Scientist: The target is Large polyvalent protein associated domain-containing protein, from Eubacteriales, possibly a single domain of it: MNIIVQANTPEQNRFVTISDFKDCMRWHGEVEFIWNDITYTITHPEGKINISEADEPETEKWCDTADEVLEYMVGKDRLRDVIT

The starting antibody Fv, numbered sequentially along each chain, is: VH: EVQLQESGPSLVKPSQTLSLTCSVTGDSVERIDWSWIRKFPGNKLEYMGYILRTGGTTYHPSLKSRISITRDTSKNQYYLQLNSVTTEDTATYYCASIPGPVWGAGTTVTVSS VL: DIVLTQSPATLSVTPGDSVSLSCRASQSVLDFLHWYQQKSHESPRLLIKYASDLMSGIPSRFSGSGSGTDFTLSINSVETEDFGMYFCQQTKDDTITFGGGTKLEIK

Colleague: All structures and binding effects here are computed, not measured.

Scientist: What does light-chain Y50->M do?

Colleague: Predicted affinity falls sharply. In the parent, this CDR-L2 tyrosine lies against the target's helical S19, K22 and D23, and hydrogen-bonds to D23, including its backbone. The mutant has no reliable pose, but flexible methionine presumably replaces neither the flat ring nor its hydroxyl.

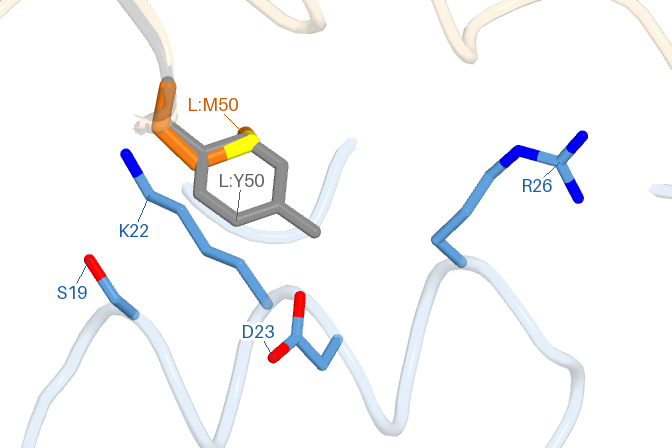
Light-chain Y50->M overlaid on the parent's pose near S19, K22, D23 and R26, with the old side chain gray, the new one orange and target residues blue. In every panel, a dashed line is a polar contact in that particular model; the text counts only contacts that most of the models share.

Scientist: And light-chain Y50->A?

Colleague: It is a far poorer predicted binder, again with an uncertain placement. A methyl group probably leaves empty the space that tyrosine fills against the target helix.

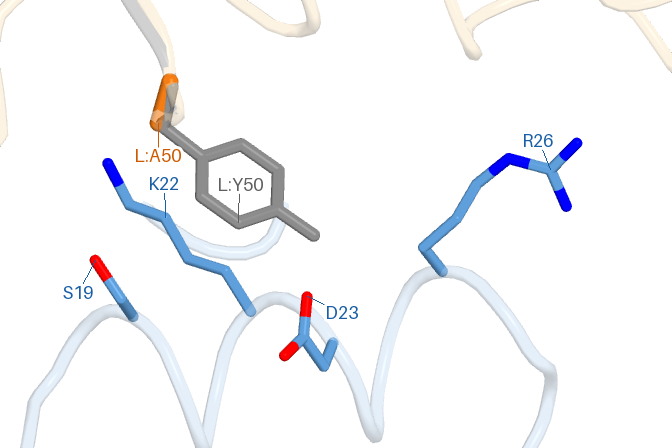
Light-chain Y50->A overlaid on the parent's pose near target S19, K22, D23 and R26.

Scientist: How about light-chain K49->L?

Colleague: Predicted binding is much weaker. Although it is a framework residue, K49 forms a salt bridge with target D23. No dependable pose emerges for the mutant, but uncharged leucine cannot make that pairing, which likely explains the loss.

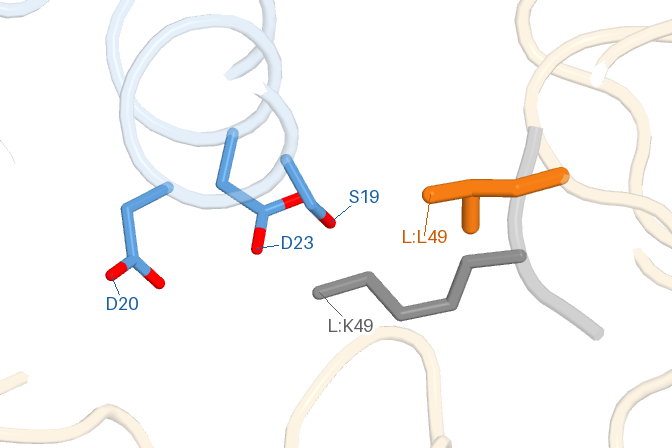
Light-chain K49->L with target S19, D20 and D23.

Scientist: What happens with light-chain D94->E?

Colleague: That is computed to be strongly unfavorable. The CDR-L3 aspartate makes a salt bridge with target R26, and the mutant cannot be placed confidently. Glutamate keeps the charge but is one carbon longer, so I infer that the reach of the acid matters.

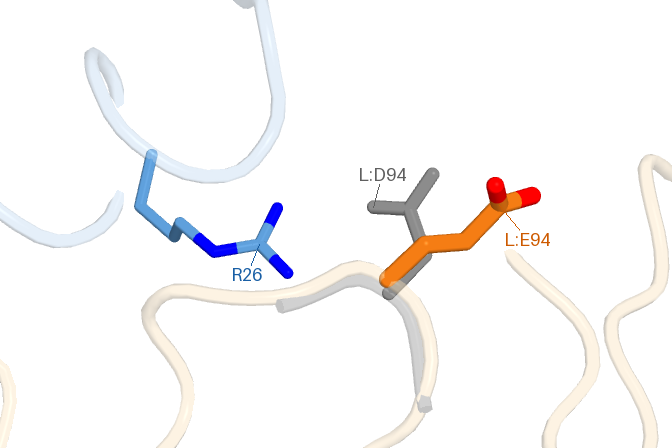
Light-chain D94->E overlaid on the parent's pose near target R26.

Scientist: What about light-chain Y50->E?

Colleague: Predicted affinity falls steeply, and the binding geometry is unresolved. Besides removing the ring, the mutation would put a negative charge beside target D23, where tyrosine hydrogen-bonds. Repulsion may add to the lost packing.

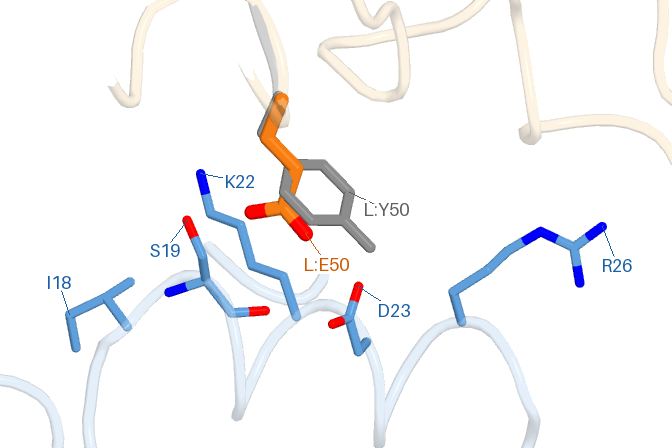
Light-chain Y50->E overlaid on the parent's pose near target I18, S19, K22, D23 and R26.

Scientist: How does light-chain D31->R fare?

Colleague: Predicted binding is far weaker. In CDR-L1, D31 pairs with target K22 while sitting near the like charge of target D67. Arginine could suit D67 but would repel K22. There is no trustworthy mutant pose, though the result suggests that the K22 salt bridge matters more.

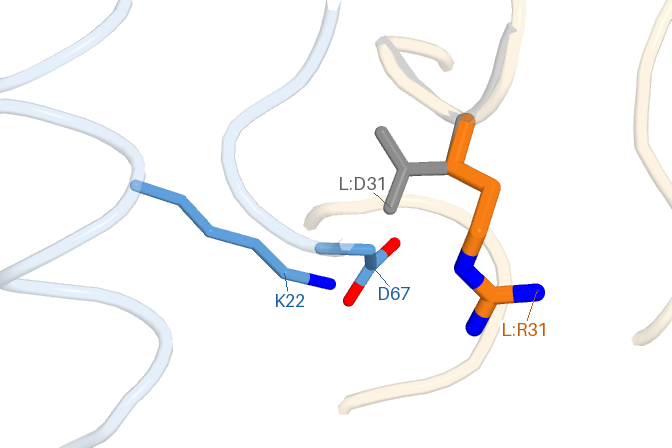
Light-chain D31->R overlaid on the parent's pose near target K22 and D67.

Scientist: And heavy-chain P99->T?

Colleague: Predicted affinity rises, and this mutant becomes the parent. Both proline and threonine rest against target D23 from CDR-H3, so that contact doesn't explain the gain. The pose shifts, perhaps because removing proline's ring lets the loop settle differently.

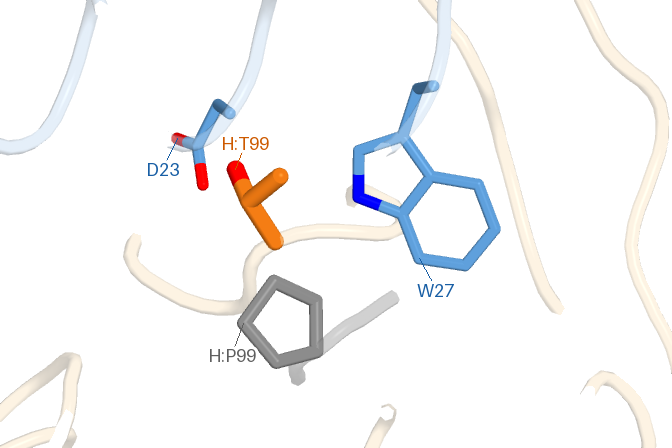
Heavy-chain P99->T with target D23 and W27.

Scientist: From there, what does heavy-chain T99->A do?

Colleague: Predicted binding is about the same, and the parent keeps threonine. Alanine only grazes target D23, so threonine's packing there seems dispensable. That fits the earlier gain coming from the removal of proline.

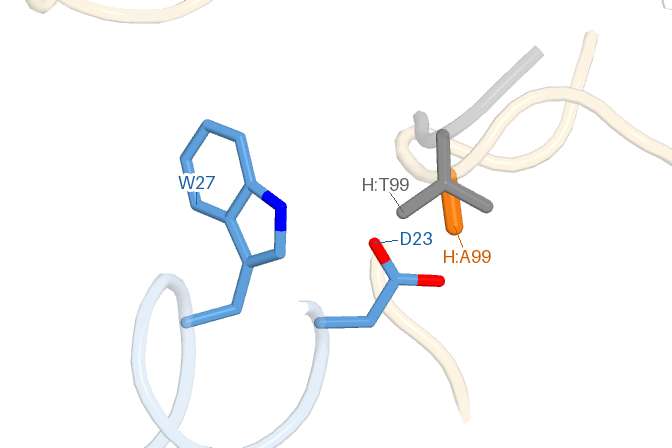
Heavy-chain T99->A with target D23 and W27.

Scientist: What about heavy-chain I98->W?

Colleague: The mutant is a much poorer predicted binder. This CDR-H3 isoleucine packs against target W27, as do heavy-chain Y50 and L52 and light-chain I96 in the starting design. Tryptophan may be too bulky for that cluster, though without a credible pose that remains an inference.

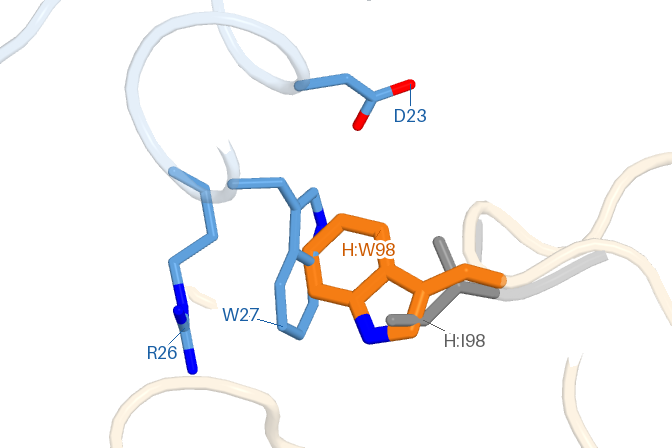
Heavy-chain I98->W overlaid on the parent's pose near target D23, R26 and W27.

Scientist: And light-chain I96->F?

Colleague: Predicted affinity falls a long way. Phenylalanine in CDR-L3 still meets target W27, as isoleucine does, but the pose moves. Target S19 loses both its packing with light-chain Y50 and its hydrogen bond with light-chain D53. The larger ring seems to fit at the expense of contacts elsewhere.

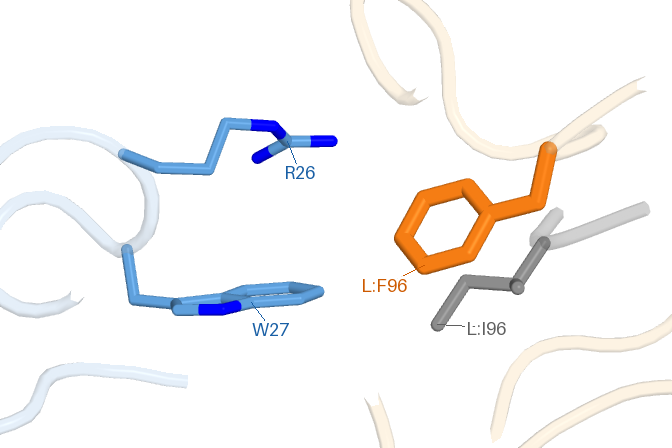
Light-chain I96->F with target R26 and W27.

Scientist: How does light-chain T91->V come out?

Colleague: Predicted affinity is essentially unchanged, so the parent stays. This CDR-L3 residue hydrogen-bonds to target R26 through its backbone, which valine does equally. Threonine's packing against target W27 is lost, apparently at little cost.

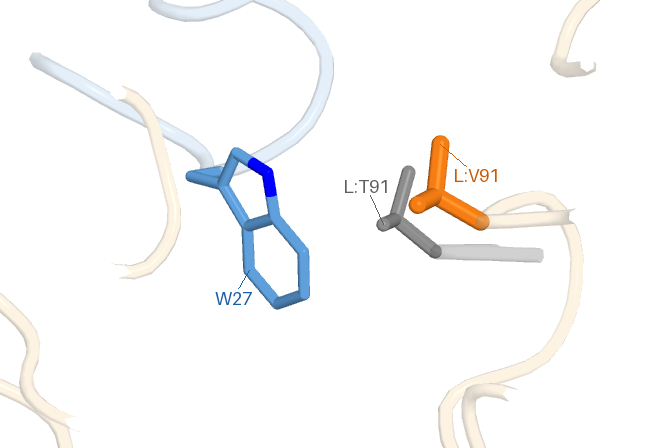
Light-chain T91->V with target W27.

Scientist: What does light-chain Y50->F do?

Colleague: It is computed to be highly unfavorable. In the current parent, tyrosine hydrogen-bonds to target D23 and to the backbones of K22 and D23. Phenylalanine lacks only the hydroxyl, yet yields no convincing pose. That suggests the ring alone is insufficient and the hydrogen bonding is central.

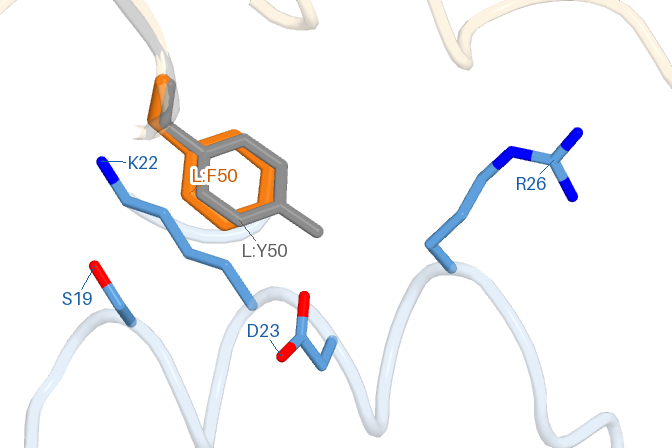
Light-chain Y50->F overlaid on the parent's pose near target S19, K22, D23 and R26.

Scientist: How about heavy-chain D33->H?

Colleague: Predicted binding holds roughly level, and the mutation is not kept. The CDR-H1 aspartate only brushes target W27 and H28, whereas histidine packs against W27. An added contact need not bring a net gain.

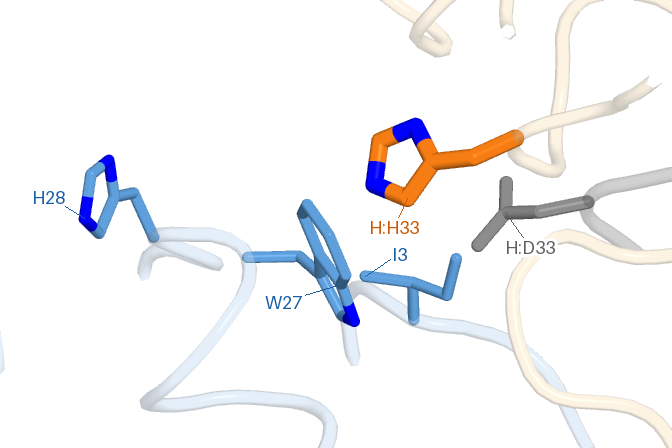
Heavy-chain D33->H with target I3, W27 and H28.

Scientist: And light-chain F32->Y?

Colleague: This is a better predicted binder, and it becomes the parent. Either ring in CDR-L1 packs against target R26, a common arrangement for aromatics and arginine. The added hydroxyl shows no new hydrogen bond, and light-chain Y50 loses its bond to the target's K22 backbone, so the contacts leave the gain unexplained.

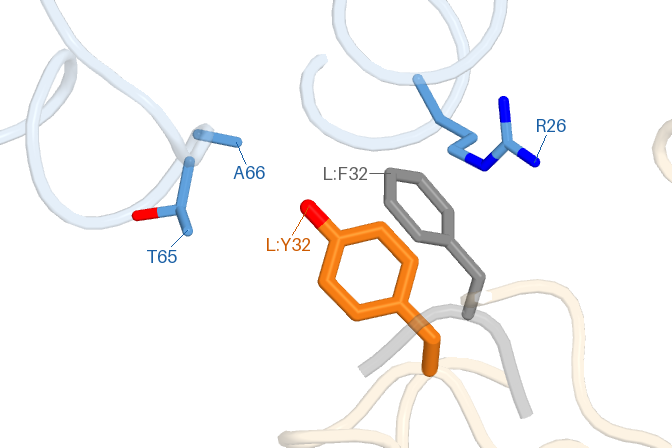
Light-chain F32->Y with target R26, T65 and A66.

Scientist: What happens with light-chain Y50->R?

Colleague: Predicted binding is much weaker. Arginine packs against target S19 and K22, hydrogen-bonds to S19, including its backbone, and forms a salt bridge with D23. However, tyrosine's packing on D23 and its bond to that residue's backbone are gone. Together with the other mutations here, this suggests the site needs both the ring and its precisely placed hydroxyl.

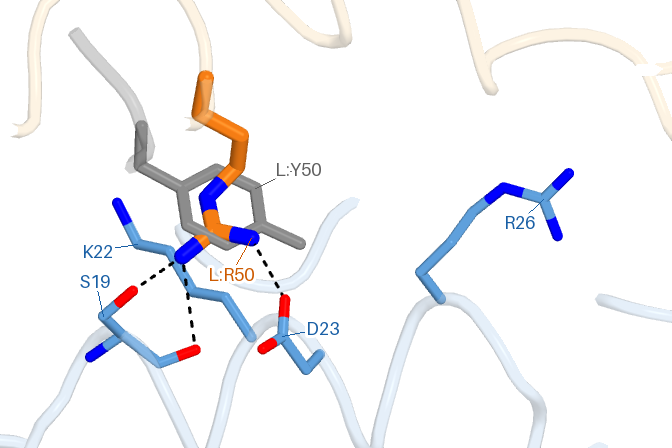
Light-chain Y50->R with target S19, K22, D23 and R26.

Scientist: What about light-chain D31->K?

Colleague: Predicted affinity falls, and the parent stands. The salt bridge from this position to target K22 disappears, and lysine scarcely reaches target D67. Light-chain D53 switches from target S19 to a salt bridge with K22, while light-chain Y50 loses its S19 packing and regains the K22 backbone bond. As with arginine, giving up the acid appears costly, and the rearrangement seems not to compensate.

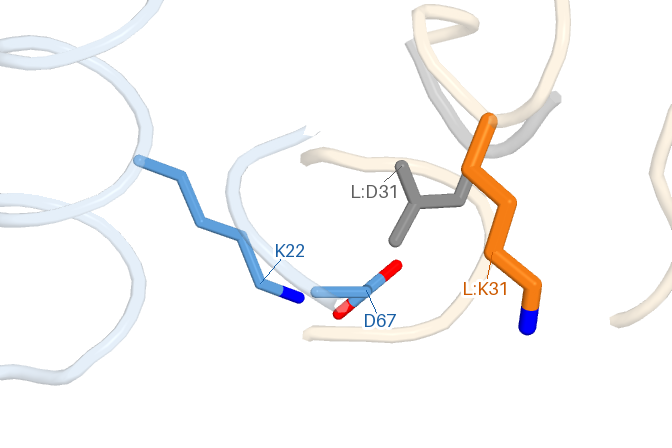
Light-chain D31->K with target K22 and D67.

Scientist: Which design is best overall?

Colleague: The one carrying heavy-chain P99->T/light-chain F32->Y. Its predicted binding is far stronger than the starting design's, and its modelled interface is moderately confident.

Its sequence is: VH: EVQLQESGPSLVKPSQTLSLTCSVTGDSVERIDWSWIRKFPGNKLEYMGYILRTGGTTYHPSLKSRISITRDTSKNQYYLQLNSVTTEDTATYYCASITGPVWGAGTTVTVSS VL: DIVLTQSPATLSVTPGDSVSLSCRASQSVLDYLHWYQQKSHESPRLLIKYASDLMSGIPSRFSGSGSGTDFTLSINSVETEDFGMYFCQQTKDDTITFGGGTKLEIK

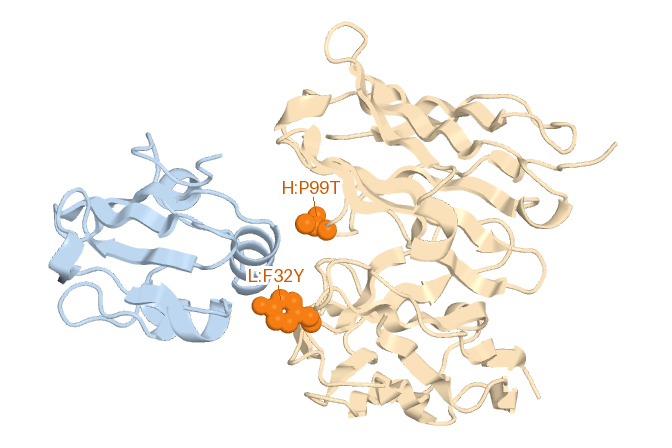
The final complex, with the target pale blue, the binder pale orange and the side chains that differ from the start as orange spheres.

Scientist: So what does this target want from a binder?

Colleague: The predictions favor a close fit to the helical face bearing target S19, K22, D23, R26 and W27. On the light chain, they favor tyrosine at 50 for packing and hydrogen bonding, and complementary charges: K49 for target D23, D31 for K22, and the short acid D94 for R26. Tyrosine is preferred over phenylalanine at light-chain 32, against that same arginine.

Around target W27, isoleucine suits both heavy-chain 98 and light-chain 96. Heavy-chain 99 does better with threonine or alanine than with proline, while light-chain 91 and heavy-chain 33 each tolerate the one mutation tried. Heavy-chain R31 and R53 also pack against target M1 in the final model, but their contribution is untested.

The predictions argue against replacing light-chain Y50, removing the charge at light-chain 49, reversing it at 31, lengthening the acid at 94, or swapping either isoleucine beside target W27 for a bulky aromatic.